# Building a minibinder against a bacterial phosphoesterase

The most distinctive feature of this site is a leucine on a surface loop, a greasy knob that a binder can close around. It belongs to a phosphoesterase from Bacteria, and the binder is a 90-residue minibinder.

Target sequence: MSYRIVVVSDSHGNLHALRRIVEHEYPFDMLIHCGDGVGDLFHAGIPLEAVVVRVPGNVDMGRVTDMEQVVFHDVGDRRIMVTHGDLFRLHQGYEDILREGRKSAADFIFFGHTHKKFLLPGKPLLFNPGPVSSGVYGLVTIDGEWRFEHRRLEEGQ

Starting binder: MKKEEKKELRKEIISLKDEIVEELKKDGFTPEDKREVSSKVYSALEAAVSYPAMGVPFFSEDFLEAMDESDLKAVIKGLRKALELLKAKR

A model of the two together, with the target as the first chain:
């Protein structure tokens, strides 16, 4: 039985797409939301047994409590970094975000912001699932190895 | 509120959530039943006015530590209701 992580970002209120992703990929063990629509998670029907990690994006700011924009989480013997990406000058390349991940020994960086699916192998590996608002997301499957996939909702699903 | 009293409320939330998860593993629940229960639980979290810190997993210790007593009690009430409905379907 593999460990399954659904990776989403930039849902921007598209609850229909987000709910379809959750239903289609069930069962899964973890969901990561990389920002811009984190409030959508309360309405997505996410299985209660799944670990849910989220970070704020540009449109999520407004809480008075502490805001964590770059977070780290251990999954097995690997460390993931989750961030929206807006702090890291992504239009100029990935040097800044990679430097941040290396400082904290991240194996994988999950991000959003650009609205573009992206995968760059390496340590850390970079993964942007693409925007839920356009019907795209990621699935990470762990069965001895970590496998990263971009997926798209089909019309009529 | 005393640190120990909030700690006990947080423990109760985790216990109730775990019980709901264990009940949902039993036969006789449709995908819609599971979504309905999940929706009630997440609605209780969303209604908490001391919205928990970003960047930590839902229901983690850090997530619950950010909540004040009234929010913790409201979440407990919502979880108890969700569990009642779940057991009534059996």
């Amino acid at each position: 039985m593999s460990y399954r992580i659904v990776v989403v970002s930039d849902s921007h209120g598209n609850l229909h797409a987000l709910r379809r992703i959750v239903e289609h990929e069930y069962p899964f063990d973890m969901l990561i939301h990389c920002g811009d629509g984190v409030g959508d998670l309360f309405h997505a029907g996410i299985p209660l047994e799944a670990v849910v990690v989220r970070v704020p994006g540009n449109v999520d700011m407004g809480r008075v409590t502490d805001m964590e924009q770059v977070v780290f989480h251990d999954v097995g013997d690997r460390r993931i970094m989750v961030t929206h990406g807006d702090l890291f000058r992504l239009h100029q390349g990935y040097e800044d975000i990679l430097r941040e991940g290396r400082k904290s020994a991240a194996d994988f960086i999950f991000f959003g912001h650009t609205h573009k699916k992206f995968l760059l192998p390496g340590k850390p590996l970079l993964f942007n699932p693409g925007p839920v608002s356009s019907g795209v997301y990621g699935l990470v499957t762990i069965d001895g190895e970590w496998r990263f996939e971009h997926r798209r909702l089909e019309e009529g699903q | 509120m005393k640190k120990e009293e909030k700690k006990e409320l947080r423990k109760e939330i985790i216990s109730l959530k775990d019980e709901i998860v264990e009940e949902l593993k039993k036969d006789g629940f449709t995908p819609e039943d599971k979504r309905e229960v999940s929706s009630k639980v997440y609605s209780a979290l969303e209604a908490a006015v001391s919205y928990p810190a970003m960047g930590v997993p839902f229901f983690s210790e850090d997530f619950l530590e950010a909540m004040d007593e009234s929010d913790l009690k409201a979440v407990i009430k919502g979880l108890r209701k969700a569990l009642e409905l779940l057991k009534a379907k059996r």

That leucine is the target's Leu48. In the starting model, binder residues Val21, Ser38, Val41 and Tyr42, on two helices, gather around it. Nearby, the target's Phe42 offers a second greasy surface, and a binder loop (residues 51 to 58) runs along the target's Val51 to Arg54 strand. Nothing here was measured: the structures are modelled, and each verdict on binding is computed from how a structure prediction model rated the interface.

## Round 1: K34L and F58E

Binder Lys34, on helix 2, hydrogen-bonded to the target's Tyr26. Loop residue Phe58 lay against the target's Phe42, Val52 and Arg54, and shared a backbone hydrogen bond with Val52. With both substitutions, predicted affinity was far lower, and the starting design stayed the best design so far. The model could not place this variant reliably, so there are no new contacts to read. A charged glutamate probably suits the greasy Phe42 and Val52 poorly.

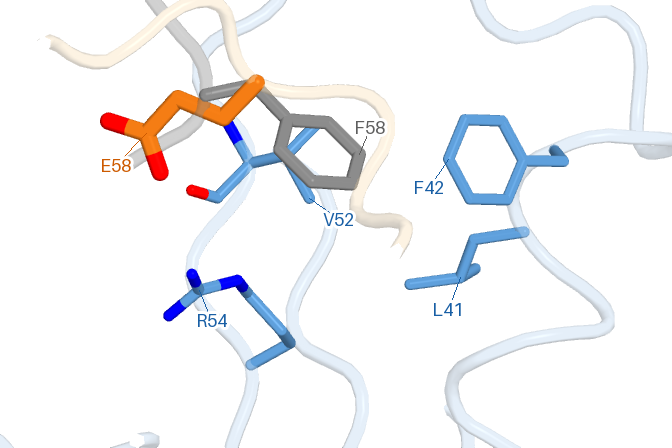
F58E on the binder near the target's Leu41, Phe42, Val52 and Arg54, with the old side chain gray, the new one orange and target residues blue. Here and below, any dashes link polar atoms that lie close in one sampled model; the discussion ignores those that don't recur across predictions.

## Round 2: I20V, Y42Q, M54T and F58V

Binder Ile20 only grazed Leu48, while Tyr42 covered the target's Phe42, Ile46 and Leu48. Met54 sat among the target's Val38, Arg54, Pro56 and Met67, and Phe58 held the contacts described above. Predicted affinity was far lower, so nothing was carried forward. Again there was no dependable placement. All four substitutions trimmed greasy bulk or replaced it with something more polar, a likely but unproven cause.

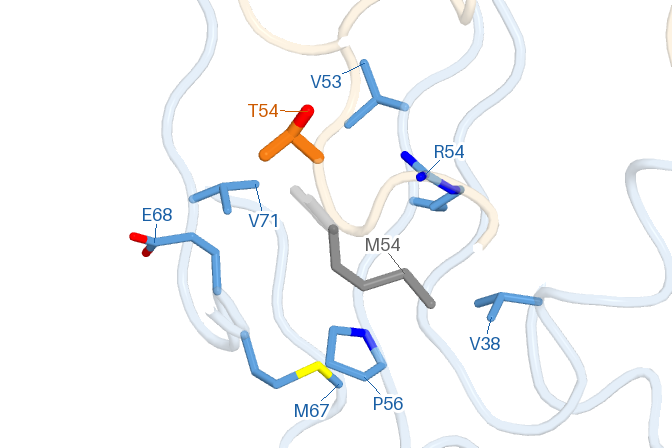
M54T, laid onto the earlier design's pose, near the target's Val38, Val53, Arg54, Pro56, Met67, Glu68 and Val71.

## Round 3: L24Q, E46Y, G55Q and F58M

Binder Leu24 made slight contact with Leu48. Glu46 touched the target's Phe42 and His43 and hydrogen-bonded to His43, Gly55 paired backbone to backbone with Arg54, and Phe58 was as before. Predicted affinity was lower, and the starting design was kept. Tyr46 held Phe42 but lost His43. Gln55 gave up the Arg54 pairing for Met67 and Glu68, with a side-chain hydrogen bond to the backbone of Glu68. Met58 kept only a light touch on Phe42, perhaps because it lacks a flat ring.

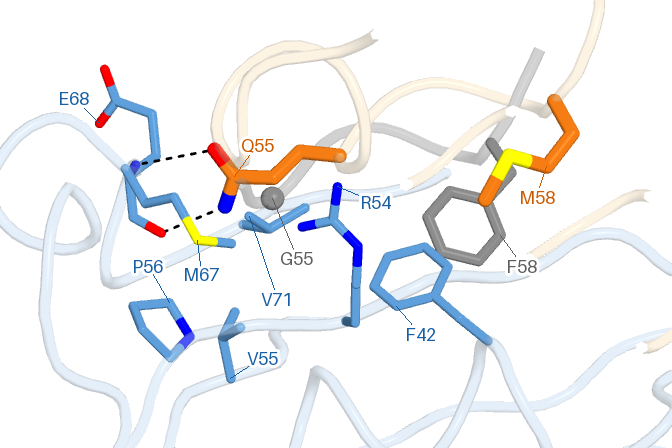
G55Q and F58M near the target's Phe42, Arg54, Val55, Pro56, Met67, Glu68 and Val71.

## Round 4: E46R and P52A

Binder Glu46 had its contacts with Phe42 and His43, including the hydrogen bond to His43. Pro52, in the loop, lightly met the target's Arg54. Predicted affinity was lower, and the substitutions were dropped. Arg46 still lay against Phe42 and His43 but lost the hydrogen bond, while Ala52 behaved much like the proline. A positive charge may be less welcome than a negative one beside a histidine, which can itself become positive.

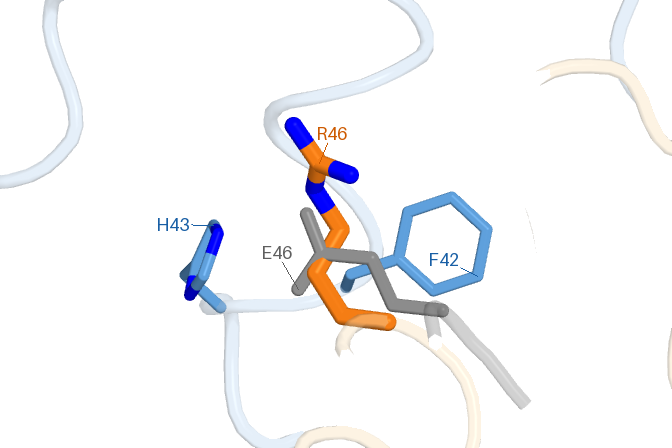
E46R beside the target's Phe42 and His43.

## Round 5: Y42F, Y51Q, G55V and V56T

Tyr42 covered Phe42, Ile46 and Leu48, and binder Tyr51 leaned on Phe42. Gly55 and Val56 both hydrogen-bonded to Arg54 through their own backbones. Predicted affinity was far lower, and the starting design remained the best design so far. The variant had no trustworthy placement. Y42F keeps the ring, so it is not an obvious culprit; a branched valine in place of glycine may have constrained the loop, but the round cannot separate the four.

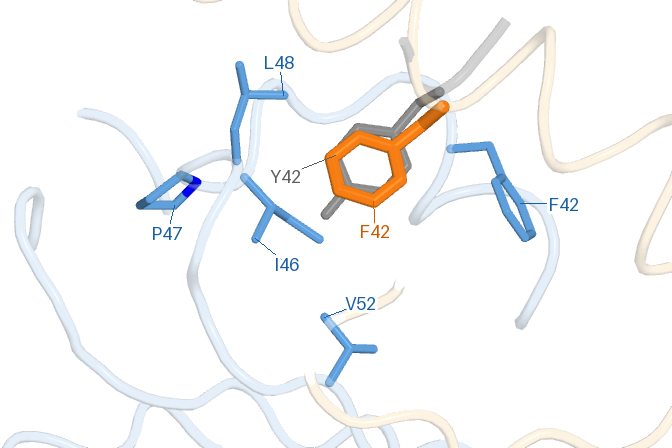
Y42F near the target's Phe42, Ile46, Pro47, Leu48 and Val52.

## Round 6: P31Q and S38R

Binder Pro31 had no lasting contact with the target. Ser38, on helix 2, touched Leu48, and its side chain hydrogen-bonded to the backbone of Ile46. Predicted affinity was far higher, and both substitutions were carried forward. Arg38 gave up the Ile46 hydrogen bond but spread over the target's Gly45, Pro47 and Leu48, and Gln31 came lightly near Glu23. Binder Lys17 also met Leu48. The longer arginine probably covers more of the loop than serine could, though P31Q came with it.

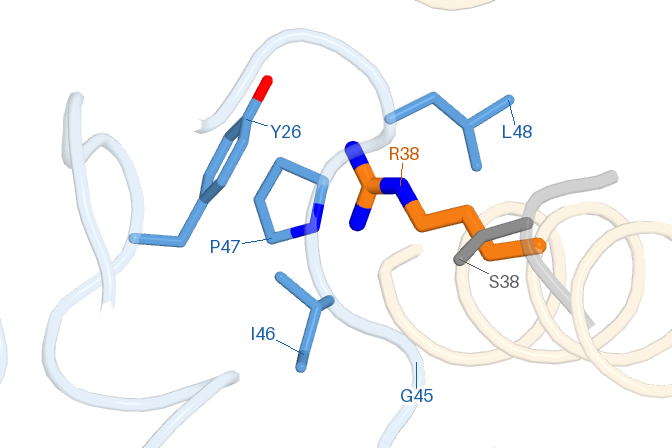
S38R near the target's Tyr26, Gly45, Ile46, Pro47 and Leu48.

## Round 7: Q31M, R38I, V56T and F58N

Gln31 made slight contact with Glu23, and Arg38 lay over Gly45, Pro47 and Leu48. Val56 lightly met Val52 and Arg54, while Phe58 rested on Phe42, Val52 and Arg54. Predicted affinity was far lower, so the round 6 design was retained. The binder moved on the target. Met31 reached Tyr26, Ile38 lost Pro47 but gained Tyr26, and Thr56 gained Leu41. Asn58 held nothing lasting, and Tyr42 lost Phe42. A small polar asparagine is probably a poor stand-in for a greasy ring.

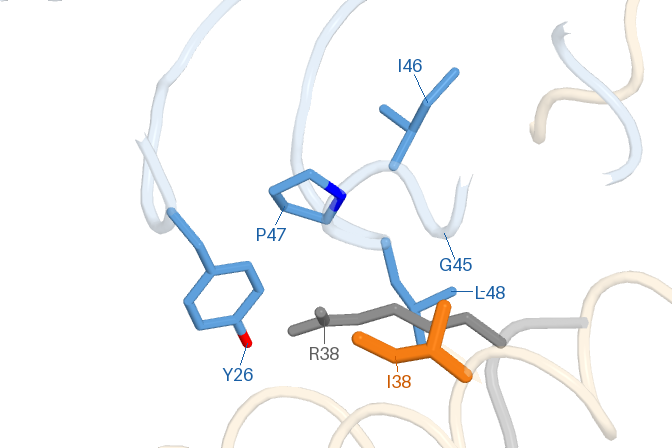
R38I near the target's Tyr26, Gly45, Ile46, Pro47 and Leu48.

## Round 8: I20L and F59L

In the best design so far, Ile20 pressed on Leu48 and Phe59, in the loop, brushed it. Predicted affinity was far lower, and neither substitution was kept. Leu20 still met Leu48, but Leu59 did not. The binder shifted, and Lys17 and Arg38 both lost Leu48. These are mild changes in chemistry, and the contacts do not show why they cost so much.

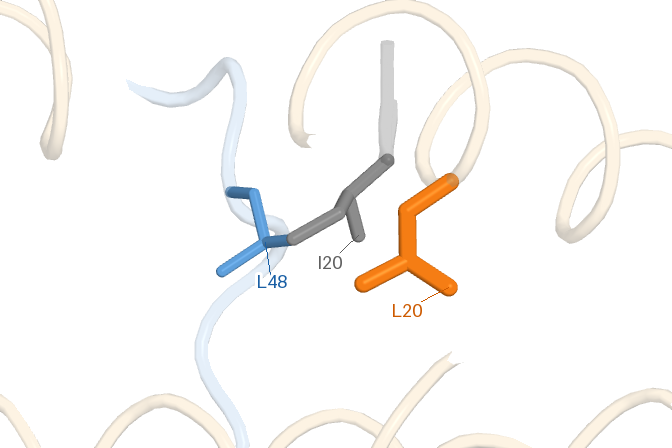
I20L beside the target's Leu48.

## Round 9: L45Y and E46S

Binder Leu45 lightly touched Phe42, and Glu46 lay on Phe42 while hydrogen-bonding to His43. Predicted affinity was far lower, and the round 6 design stood. Tyr45 made firmer contact with Phe42, but Ser46 had no steady partner, and Met54 lost Val38 and Pro56. Serine is probably too short to do glutamate's job here.

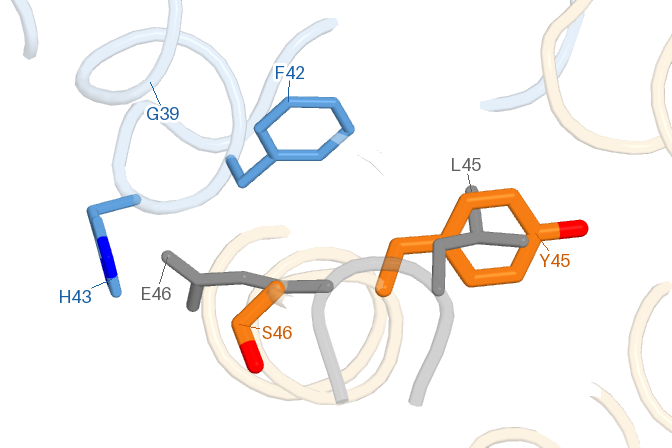
E46S and L45Y near the target's Gly39, Phe42 and His43.

## Round 10: K17V, V21D, Q31E and K34I

On helix 1, Lys17 met Leu48 and Val21 met Leu48 and Glu49. On helix 2, Gln31 and Lys34 lightly touched Glu23 and Tyr26. Predicted affinity was far lower, and all four substitutions were discarded. Val17 and Asp21 kept Leu48, and Ile34 lost Tyr26. Asp21 now faced Glu49 and Glu31 faced Glu23, so repulsion between negative charges is a reasonable suspect.

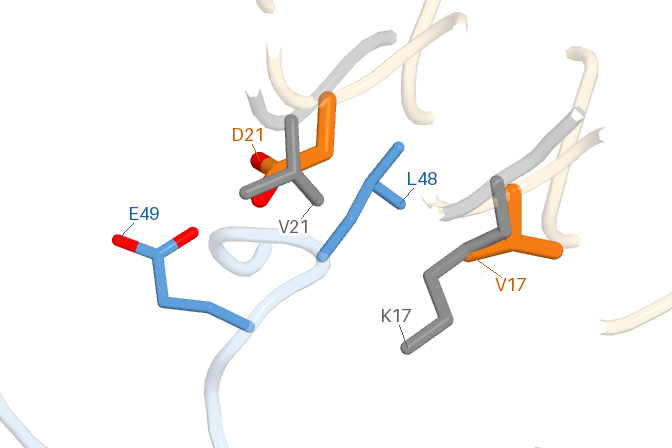
V21D and K17V near the target's Leu48 and Glu49.

## Round 11: V41T and E46M

Val41, on helix 2, sat against Leu48; Glu46 had Phe42 and its hydrogen bond to His43. Predicted affinity was lower, and the round 6 design was kept. Thr41 still met Leu48, and Met46 held Phe42 without the hydrogen bond. Threonine's added polarity against a leucine may be part of the cost.

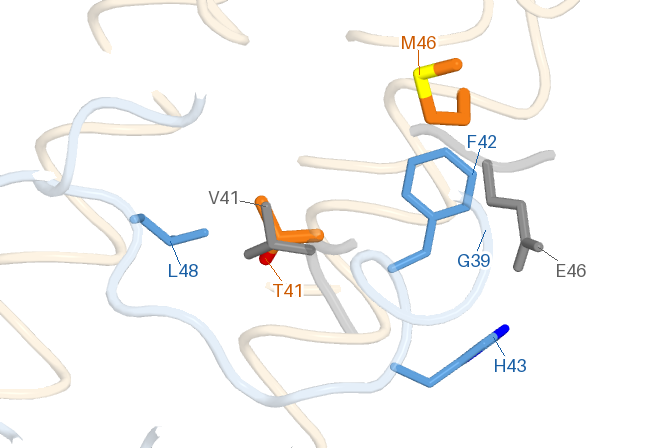
E46M and V41T near the target's Gly39, Phe42, His43 and Leu48.

## Round 12: R38K, Y42K, Y51L and F58L

Arg38 covered Gly45, Pro47 and Leu48. Tyr42 lay on Phe42, Ile46 and Leu48, with a side-chain hydrogen bond to the backbone of Ile46. Tyr51 slightly touched the target's Arg63, and Phe58 held Phe42, Val52 and Arg54. Predicted affinity was far lower, and nothing was carried forward. No reliable placement emerged. Lysine at 42 would put a charge where a ring had met greasy residues, a plausible problem.

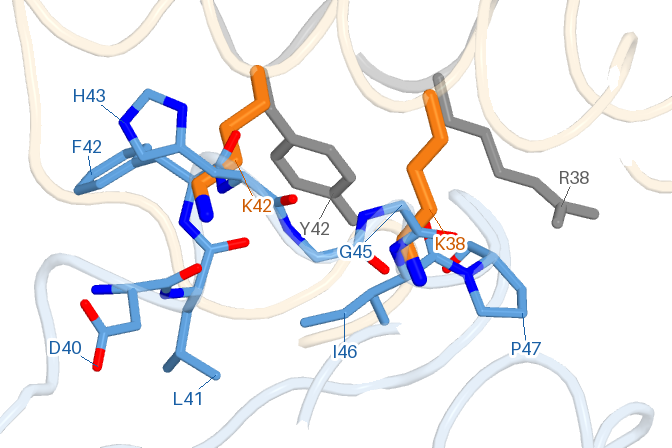
Y42K and R38K, laid onto the earlier design's pose, near the target's Asp40 to Pro47.

## Round 13: R38A and F58N

Arg38 and Phe58 had the same contacts as in the previous round. Predicted affinity was far lower, and the round 6 design remained in place. The binder shifted: Ala38 kept only Leu48, and Asn58 met only Val52, with a side-chain hydrogen bond to its backbone. Lys17 and Ile20 lost Leu48. Both new side chains are smaller, which probably left the surface less covered.

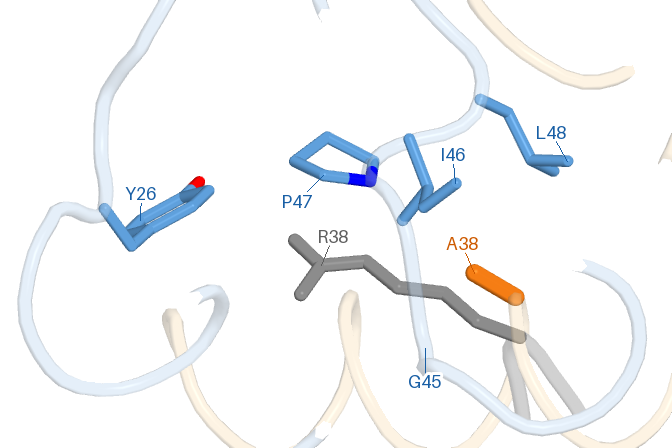
R38A near the target's Tyr26, Gly45, Ile46, Pro47 and Leu48.

## Round 14: Q31I, E46R, M54F and F58Y

Gln31 lightly touched Glu23, and Glu46 had Phe42 and His43. Met54 nestled among Val38, Arg54, Pro56 and Met67, with a hydrogen bond from its backbone to Arg54; Phe58 held Phe42, Val52 and Arg54. Predicted affinity was far lower, and the substitutions were dropped. The model gave no dependable placement, so the fault cannot be assigned. The rigid ring of Phe54 may fit less easily than flexible methionine.

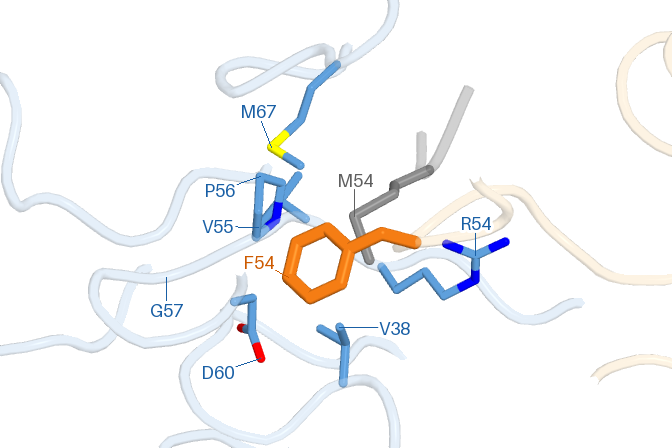
M54F, laid onto the earlier design's pose, near the target's Val38, Arg54, Val55, Pro56, Gly57, Asp60 and Met67.

## Round 15: S39N and P52R

Neither Ser39, on helix 2, nor Pro52, in the loop, had a steady contact with the target. Predicted affinity was higher, and both substitutions joined Gln31 and Arg38 in the best design so far. Asn39 formed a side-chain hydrogen bond to the backbone of Gly45. Arg52 hydrogen-bonded to Arg54, but through its own backbone, and Tyr51 gained Val38 and Val64. Asparagine's longer polar side chain probably suits the exposed loop backbone better than serine's.

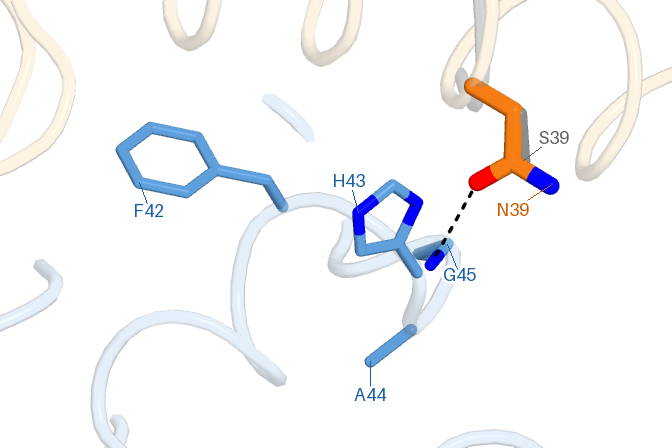
S39N near the target's Phe42, His43, Ala44 and Gly45.

## Round 16: Y42W, E46M, P57I and F58Y

Tyr42 covered Phe42, Ile46 and Leu48 and hydrogen-bonded to the backbone of Ile46. Glu46 had Phe42 and His43, Pro57 met Val51, and Phe58 held Phe42, Val52 and Arg54, with a backbone pairing to Val52. Predicted affinity was higher, and all four substitutions were carried forward. Trp42 kept its predecessor's contacts and added Val52, while Met46 kept Phe42 but not the hydrogen bond. The binder shifted: Ile57 took over Phe42, Arg54 and the Val52 pairing, and Tyr58 moved to Val51. Tryptophan's larger ring probably helps cover this greasy patch, though its share of the gain is unknown.

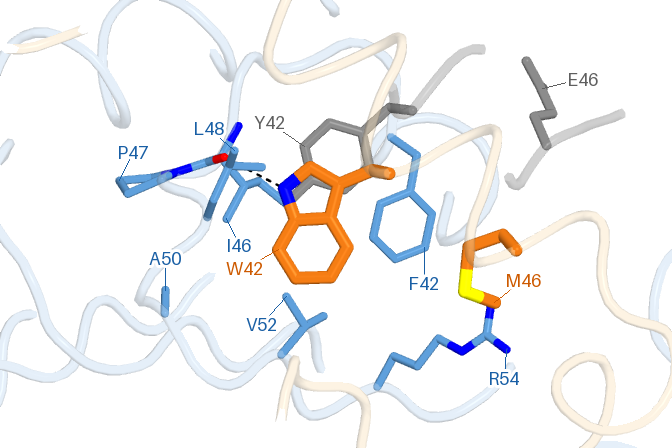
Y42W and E46M near the target's Phe42, Ile46, Pro47, Leu48, Ala50, Val52 and Arg54.

## The best design overall

The round 16 design is the overall best, with predicted affinity far higher than the start. It carries P31Q, S38R, S39N, Y42W, E46M, P52R, P57I and F58Y.

Final binder: MKKEEKKELRKEIISLKDEIVEELKKDGFTQEDKREVRNKVWSALMAAVSYRAMGVIYFSEDFLEAMDESDLKAVIKGLRKALELLKAKR

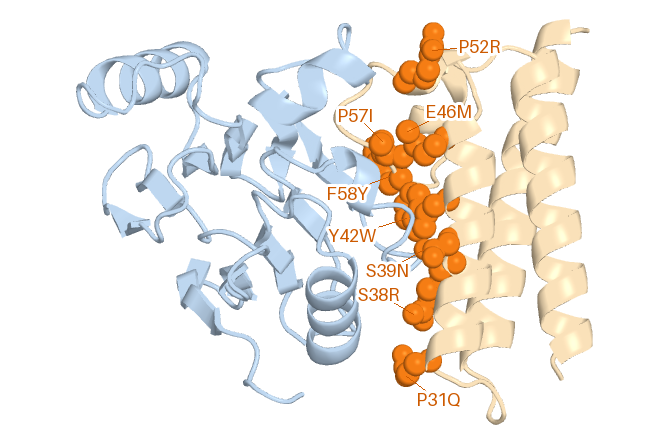
The whole final complex, target pale blue and binder pale orange, with side chains that differ from the start as orange spheres.

## What this target wants from a binder

The predictions favor a binder that wraps the target's Leu48, covers Phe42 and runs its loop along the Val51 to Arg54 strand. Every round combined substitutions, so these are leanings rather than isolated effects.

Position 42 appears to want a large aromatic: tryptophan came with a gain, while glutamine and lysine came with losses. Phenylalanine also sat in a losing set, so a ring alone may not suffice. Position 38 favors arginine, long enough to span Gly45, Pro47 and Leu48; isoleucine, lysine and alanine all accompanied losses. At 39, asparagine can reach the loop's backbone. Around Leu48, positions 20, 21 and 41 are best left greasy, and acids near Glu23 or Glu49 are best avoided.

In the binder's loop, glycine at 55 and methionine at 54 are the safer choices, since every replacement tried there came with a loss. Position 58 favors an aromatic: all the non-aromatic replacements went with losses, while tyrosine appeared once in a loss and once in a gain, when isoleucine at 57 had taken over the Phe42 contact. Position 46 is unsettled. Arginine, serine and tyrosine fared poorly, and methionine went both ways, so contact with Phe42 seems useful while the hydrogen bond to His43 looks dispensable in the right setting.